The target was a polyketide cyclase from Actinomycetes.

Target sequence: MAASMVRFESRTVIRRPASEVFERLADLPGYRQWMHRDGVFAGTELTSLPPIRAGTTYVDRTRMGRFVGEVTEHVPATRIAFSETLTWFGRPLTQARPSYVLEADGDSTVVHHVAEAELYGPMRLLKPAAAWMSTRERTHTLASLKRSLEGE

Starting minibinder sequence: MFDVTIDLRSSGSFVITQRYDGIEEIMRAPADADIETTAEIIKANVILHAKFVLGPGIKVEDLPGGTFIIRRASGEPVSRVTIREVD

A model of the two together, with the target as the first chain:
Amino acid sequence: MAASMVRFESRTVIRRPASEVFERLADLPGYRQWMHRDGVFAGTELTSLPPIRAGTTYVDRTRMGRFVGEVTEHVPATRIAFSETLTWFGRPLTQARPSYVLEADGDSTVVHHVAEAELYGPMRLLKPAAAWMSTRERTHTLASLKRSLEGE
Amino acid sequence: MFDVTIDLRSSGSFVITQRYDGIEEIMRAPADADIETTAEIIKANVILHAKFVLGPGIKVEDLPGGTFIIRRASGEPVSRVTIREVD
């Protein structure tokens, strides 16, 4: 099946220690507590037993369907990465690999966010719009993360 | 409001730069060998997905320079999108 690629990258500074930023990013069931409500994301549920670590599996519920995912990297205070797939009728429509790399800067953290996504089949025809929607969701999410941590 | 610039090359590759609340995200999309991508296709697809995310009652206000504003049914602006053909 032919695939199209997109790559997202962004950066922000959060005025909290990297350990706190990491703990918020790693708390997948807690995402709905701080995630913006003006998008397609509804929540994340674990499908493996705690504690959350590399190999942890989860489902993200969204208006587009359920993304089935796995934590692929879990390095406390430093790095967390995921691999997740949206499937319709047994066919993968997209696979995404978001990652967050945290760099301590005094009492603050520089958050480097990268996501690569593969779009399959009919999603390739909607690539510009799907990319617009995903980009909006990501920037909104990163802004919400920052506000939630800095407001504590 | 999200400020979005889409730079489209003649190859069909494009870059989206989006700014919101002090955060900038850059998305890069290489060209597809078998899919034609034009400014008209991008705009139509952005509007289609905005209806999906924001509801079917969105309003689109066209501005000069390849720019349009996507508004909620209430009139609240959500995104200002500029599509530029760059070569």

Nothing was measured in the laboratory; all structures and effects on binding were computed predictions.

## Trial 1: F2->L

Binder F2, on the first strand, rested against the target's helical residues R136 and H140. With F2->L in place, the binder was predicted to outperform the starting design.

The leucine had no stable contact with the target. Elsewhere, binder E25 gained a hydrogen bond to target T139, and binder F14 traded target K127 for A131. The benefit may have been indirect, since the contacts at position 2 did not explain it. This variant became the parent sequence, the best design so far and the basis for further mutation.

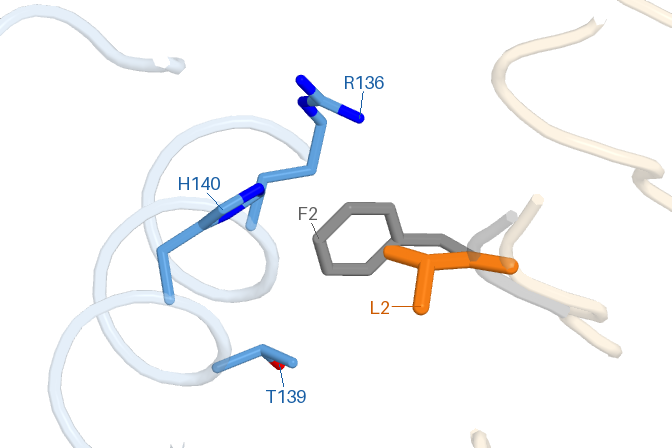
Binder mutation F2->L, with the old side chain in gray, the new one in orange and target residues R136, T139 and H140 in blue. In every panel, a dashed line is a polar contact in that particular model; only those that persist from model to model count as bonds in the text.

## Trial 2: D32->S and L48->T

Binder loop residue D32 formed a hydrogen bond with target S4 and a salt bridge with target K127, while L48, in the binder's first helix, grazed target L126. The binder carrying D32->S and L48->T was predicted to fall far short of the parent sequence in binding the target.

S32 hydrogen-bonded to both target S4 and K127, but a neutral serine could not keep the salt bridge. T48 had no lasting target contact. Losing the charge pair was a plausible cause, though neither mutation was tested alone. Both were dropped.

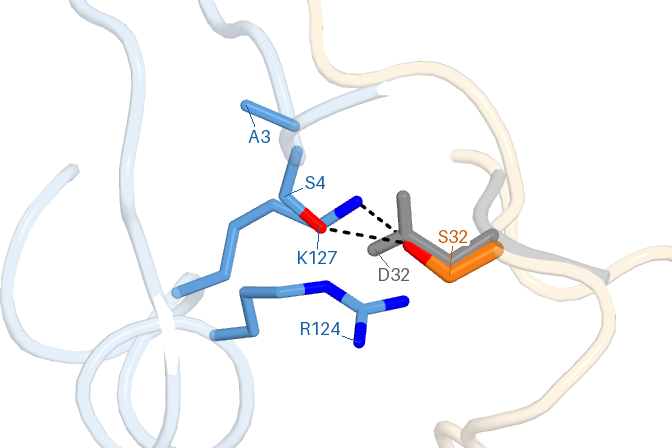
Binder mutation D32->S beside target A3, S4, R124 and K127.

## Trial 3: E25->S

On the binder's third strand, E25 lay against target F8, S10 and T139 and hydrogen-bonded to T139. The takeaway for E25->S was that predicted binding held steady.

The serine still touched target F8 and formed hydrogen bonds with target S10 and T139. A small hydroxyl side chain apparently served these polar neighbors as well as a long carboxylate had. The parent sequence was unchanged.

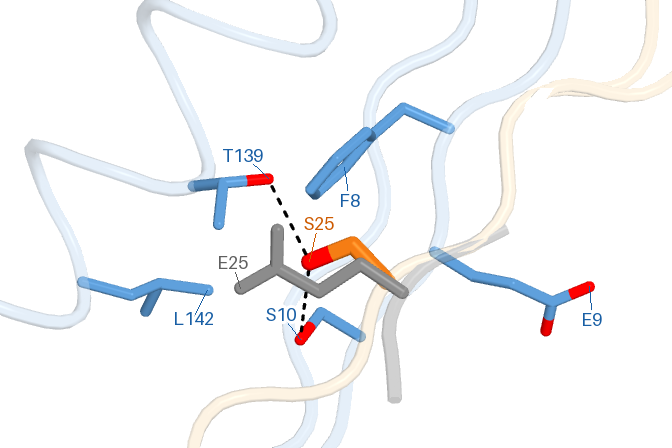
Binder mutation E25->S among target F8, E9, S10, T139 and L142.

## Trial 4: I42->T

I42, in the binder's first helix, sat against target P128. With I42->T in place, modelled binding was far weaker than that of the parent sequence.

Threonine still reached the proline, so the partner had not changed. A proline ring offers a nonpolar surface, and the smaller, more polar side chain probably covered it less well. Binder H49 also lost its hydrogen bond to target W132. I42 was retained.

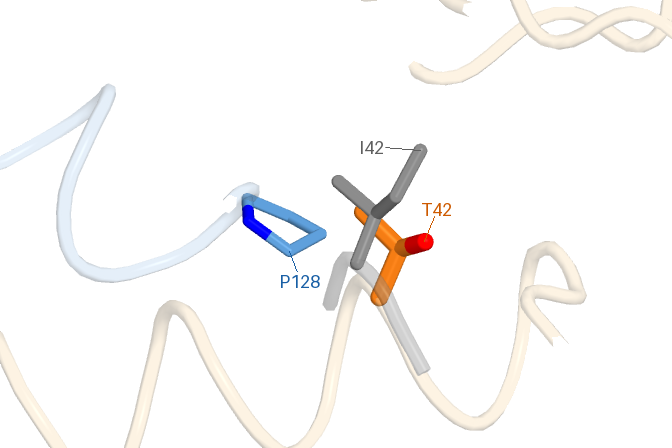
Binder mutation I42->T next to target P128.

## Trial 5: T37->I

Binder loop residue T37 made only glancing contact with target P128. The variant carrying T37->I was expected to underperform the parent sequence in binding the target.

Isoleucine settled more fully against the proline, but binder Q18 and E25 lost packing against target T139. The extra nonpolar contact may have come at the price of a poorer fit elsewhere. The mutation was not kept.

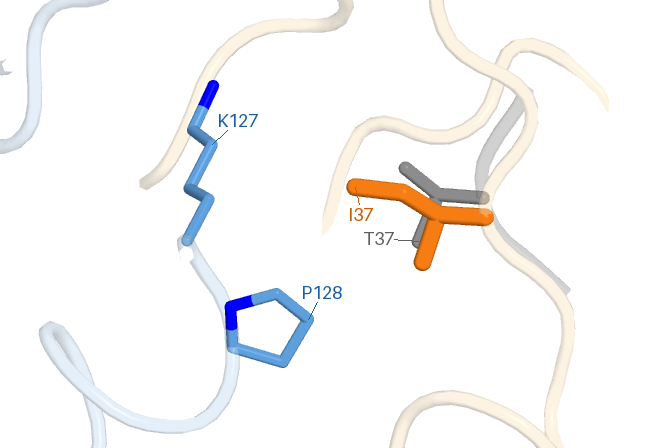
Binder mutation T37->I near target K127 and P128.

## Trial 6: I23->T

I23, on the binder's third strand, leaned on target T12. For I23->T, the computed result was essentially unchanged binding.

Threonine only brushed target S10, R11 and T12, and binder E25 lost its hydrogen bond to target T139. Loosening this contact at so little cost suggested that the isoleucine contributed little in this setting. The parent sequence stayed as it was.

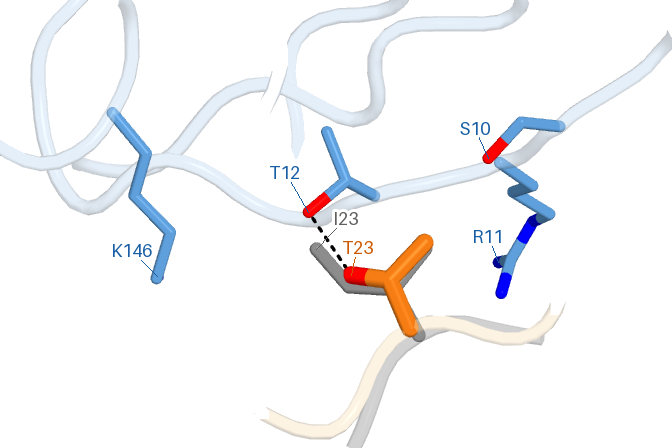
Binder mutation I23->T with target S10, R11, T12 and K146.

## Trial 7: I23->K and I41->M

Binder I23 touched target T12, and I41, in the binder's first helix, just reached target P128. With I23->K and I41->M in place, the binder was predicted to match the parent sequence.

K23 skimmed target R11 and T12, while M41 found a nonpolar partner in target L125. Each mutation might have been neutral, or a gain at one might have offset a loss at the other. Neither was carried forward.

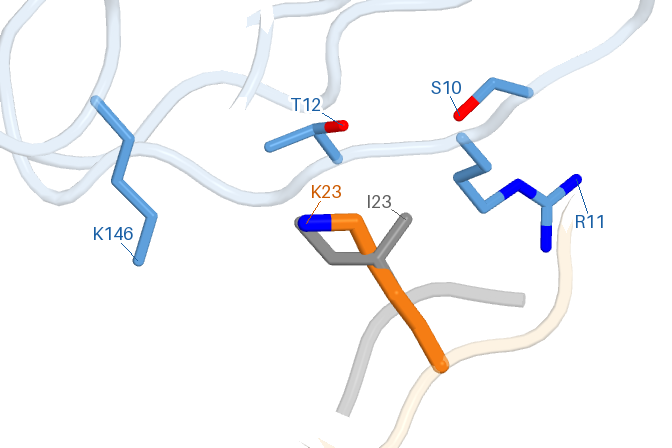
Binder mutation I23->K with target S10, R11, T12 and K146.

## Trial 8: F52->Y

F52, in the binder's first helix, nestled against target loop residues R63 and M64, and its backbone hydrogen-bonded to R63. The binder carrying F52->Y fell far below the parent sequence in predicted binding.

The variant could not be placed reliably on the target, so its contacts remained unknown. Tyrosine adds only a hydroxyl, which might have lacked room or a polar partner here, but that explanation was tentative. F52 stayed.

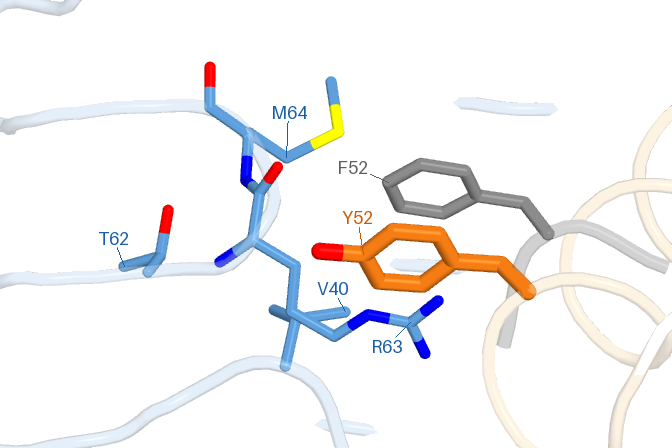
Binder mutation F52->Y, with the variant overlaid on the parent sequence's pose, near target V40, T62, R63 and M64.

## Trial 9: V46->I

V46, in the binder's first helix, pressed against target W132. The takeaway for V46->I was that modelled binding deteriorated.

Isoleucine kept that contact, but binder V4 lost touch with the same tryptophan, and binder Q18 lost its packing and hydrogen bond with target T139. The added carbon may have crowded a spot that valine already filled. The parent sequence kept V46.

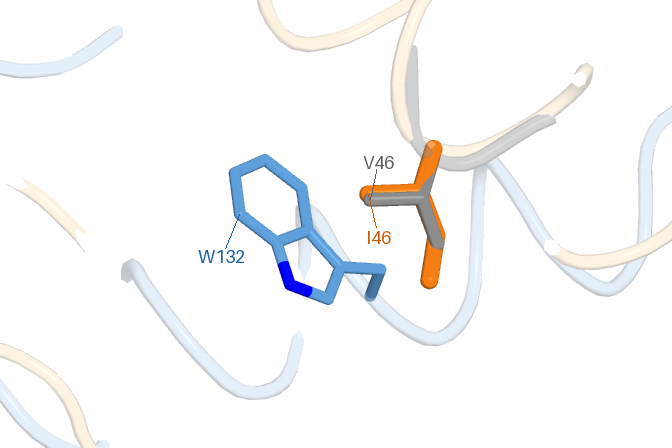
Binder mutation V46->I beside target W132.

## Trial 10: H49->A

One turn along the same helix, binder H49 hydrogen-bonded to target W132 and lay against both W132 and M133. With H49->A in place, the binder was predicted to outperform the parent sequence.

Alanine gave up the hydrogen bond and fitted against target A129 and W132. Binder L2 now reached target R136 and H140, and binder F14 reached target K127. A small side chain probably let the binder's helix seat more comfortably on the target's helix, outweighing the lost polar contact. This variant became the parent sequence.

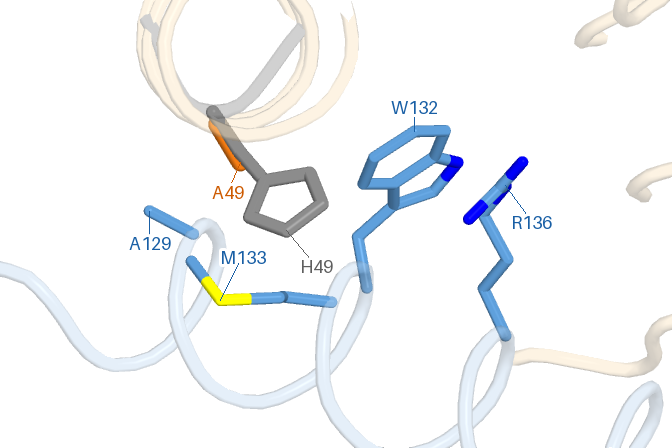
Binder mutation H49->A among target A129, W132, M133 and R136.

## Trial 11: Q18->I and E25->S

Q18, on the binder's second strand, touched target T135 and R136 and hydrogen-bonded to the target backbone at W132 and R136. Binder E25 contacted target S10 and T135, with a hydrogen bond to S10. The binder carrying Q18->I and E25->S was computed to bind the target better than the parent sequence.

I18 lay across target T135, R136 and T139, while S25 touched target F8 and hydrogen-bonded to S10 and T139. Binder E24 added a backbone hydrogen bond to target S10. Isoleucine plausibly suited the threonine methyl groups and the arginine's hydrocarbon stem. E25->S alone had been neutral in trial 3, which pointed toward Q18->I, but the background had changed and the two might have cooperated. Both entered the parent sequence.

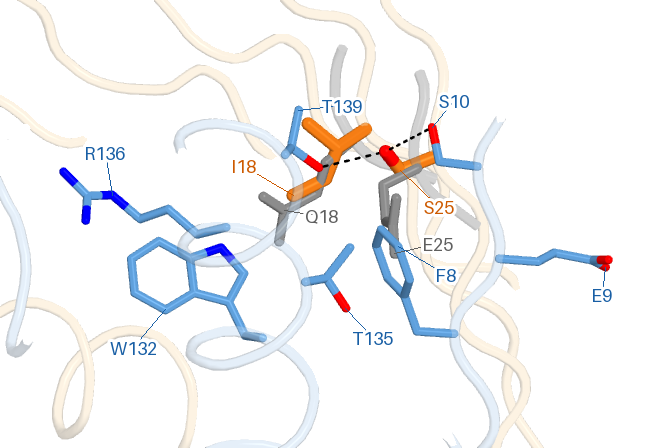
Binder mutations Q18->I and E25->S with target F8, S10, W132, T135, R136 and T139.

## Trial 12: R28->Y

R28, on the binder's third strand, paired backbone to backbone with target R7 and formed a salt bridge with target E9. For R28->Y, the prediction was that binding held steady.

Tyrosine preserved the backbone hydrogen bond and rested against target E9. Either strand pairing mattered more here than charge, or the ring's contact made up for the salt bridge. R28 remained in the parent sequence.

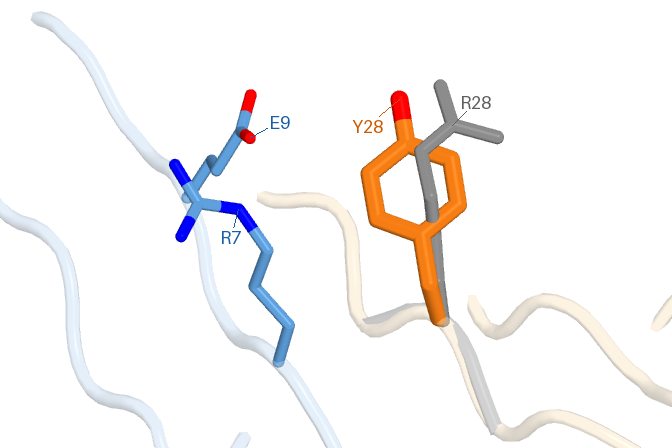
Binder mutation R28->Y beside target R7 and E9.

## Trial 13: A50->G

A50, in the binder's first helix, set its methyl group against target W132. With A50->G in place, the binder matched the parent sequence in predicted binding.

Glycine scarcely reached the tryptophan, while binder I70 came into contact with it. The methyl group may have been a minor contributor, or I70 may have compensated for its removal. The mutation was not adopted.

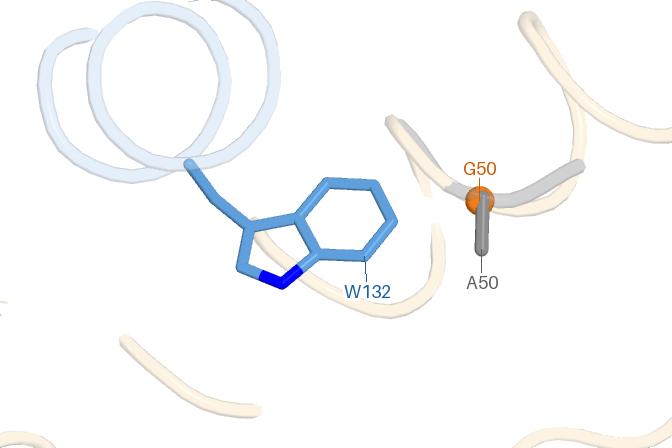
Binder mutation A50->G next to target W132.

## Trial 14: M27->Q and P30->M

M27, on the binder's third strand, lay among target V6, R7, F8, A131 and T135. The backbone of binder loop residue P30 hydrogen-bonded to target K127. The variant carrying M27->Q and P30->M was expected to bind about as well as the parent sequence.

Q27 kept much of the packing and added hydrogen bonds to target S134 and T135 and to the target backbone at R7, F8 and A131. M30 kept the bond to K127 and paired with the backbone of target M5. The new bonds may only have repaid the cost of stripping water from polar groups, although the two mutations' effects could not be separated. Neither was kept.

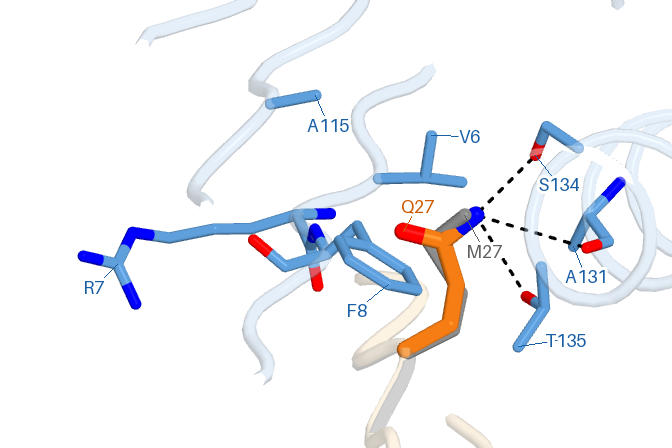
Binder mutation M27->Q among target V6, R7, F8, A131, S134 and T135.

## Trial 15: L2->Y

In the current parent sequence, binder L2 rested on target R136 and H140. The takeaway for L2->Y was that computed binding stayed about level.

Tyrosine touched the same residues and added a hydrogen bond to target H140, while binder Y20 lost contact with target T139. A ring was evidently tolerated in this background, so bulk alone was an unlikely explanation for trial 1. L2 was retained.

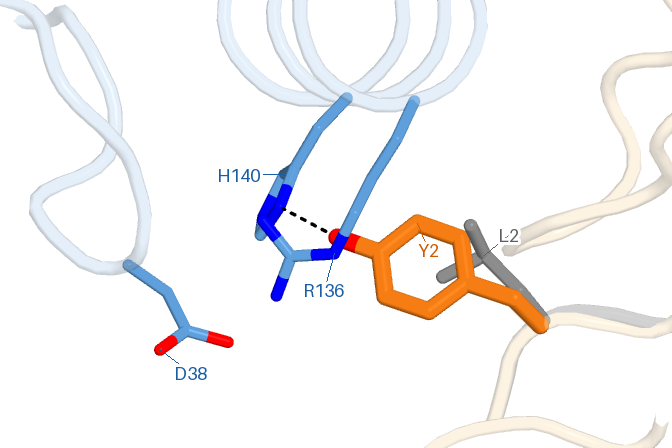
Binder mutation L2->Y near target D38, R136 and H140.

## Trial 16: A49->L

Binder A49 sat against target A129 and W132. With A49->L in place, the binder was predicted to underperform the parent sequence.

Leucine kept those partners and also reached target M133, but binder A50 lost contact with target W132 and binder D32 lost packing against target S4. Both histidine and leucine had now fared worse than alanine, suggesting that larger side chains propped the helices apart, whether polar or not. A49 stayed.

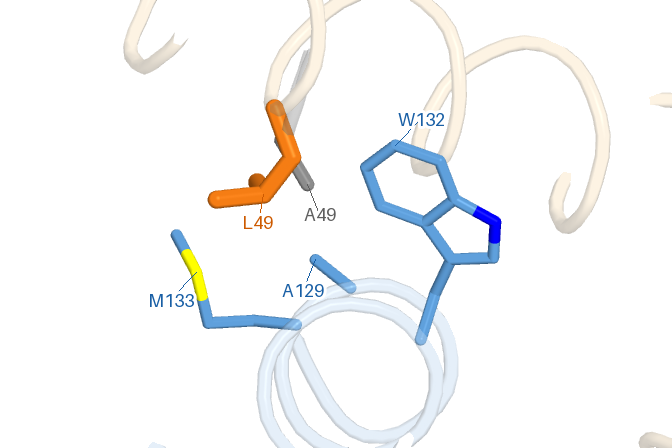
Binder mutation A49->L with target A129, W132 and M133.

## Trial 17: L2->E

Binder L2 offered a nonpolar surface to target R136 and H140. The binder carrying L2->E was modelled as matching the parent sequence in binding the target.

Glutamate formed a salt bridge with target R136 and a hydrogen bond with target H140. Competition from water may have left these interactions with little net value, consistent with the similar results for leucine, tyrosine and glutamate. The parent sequence was unchanged.

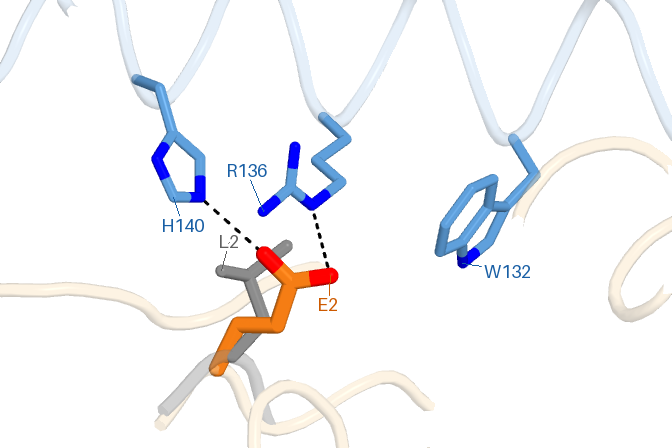
Binder mutation L2->E near target W132, R136 and H140.

## Trial 18: N45->F

N45, in the binder's first helix, touched target P128 and A129 and hydrogen-bonded to the backbone of A129. For N45->F, predicted binding held steady.

Phenylalanine lost the hydrogen bond but spread over target L126, P128 and A129. Broader nonpolar contact seemed to be an even trade for the polar interaction. The mutation was not carried forward.

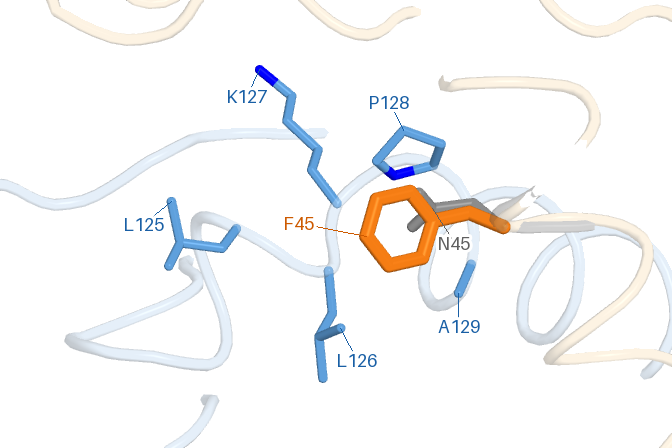
Binder mutation N45->F beside target L125, L126, K127, P128 and A129.

## Trial 19: L8->R and I18->M

L8, on the binder's first strand, had no persistent contact with the target, whereas binder I18 covered target T135, R136 and T139. With L8->R and I18->M in place, the binder was predicted to perform on a par with the parent sequence.

R8 likewise found no regular partner. M18 kept target T135 and R136 and exchanged T139 for W132. This suggested that another nonpolar side chain could serve at position 18, though methionine was not tested alone. Neither mutation was kept.

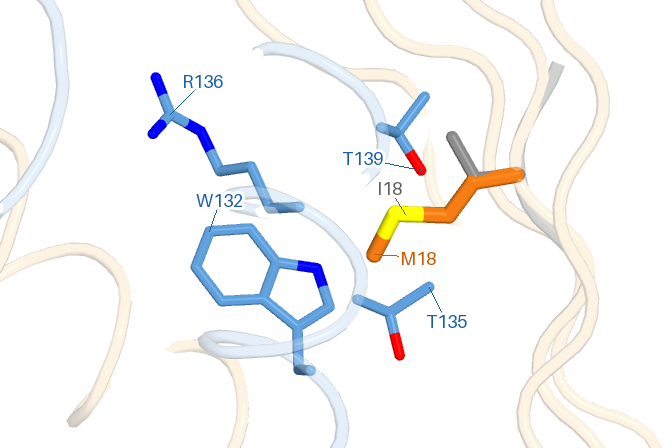
Binder mutation I18->M among target W132, T135, R136 and T139.

## The best design and what the target favored

The best design overall came from trial 11 and carried F2->L, Q18->I, E25->S and H49->A. Its predicted binding was far better than that of the starting design, and its interface was modelled with confidence.

Final sequence: MLDVTIDLRSSGSFVITIRYDGIESIMRAPADADIETTAEIIKANVILAAKFVLGPGIKVEDLPGGTFIIRRASGEPVSRVTIREVD

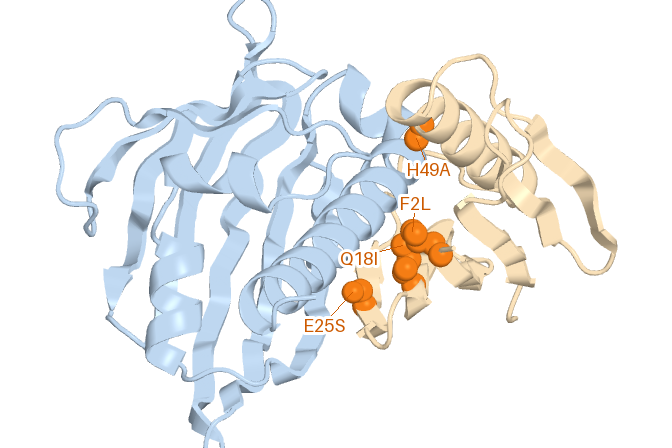
The whole final complex, with the target in pale blue, the binder in pale orange and the side chains that differ from the start as orange spheres.

The predictions favored a binder helix fitted closely to the target's nonpolar surface around P128, A129, W132 and M133. On the binder, that meant isoleucine at 42, valine at 46, a small alanine at 49, and phenylalanine at 52 beside target R63 and M64. They also favored a binder strand paired with the target backbone at R7 and E9, and a nonpolar residue at binder position 18 together with serine at 25. Aspartate at binder position 32, opposite target K127, appeared worth keeping, though it was changed only as part of a pair.

Binder positions 2, 23, 28, 45 and 50 were more forgiving, although leucine was preferred to phenylalanine at 2. The predictions argued against threonine at 42, tyrosine at 52, isoleucine at 37, added bulk at 46 or 49, and D32->S combined with L48->T. Overall, they rewarded nonpolar side chains of well-matched size against the target's helix more than extra hydrogen bonds or salt bridges.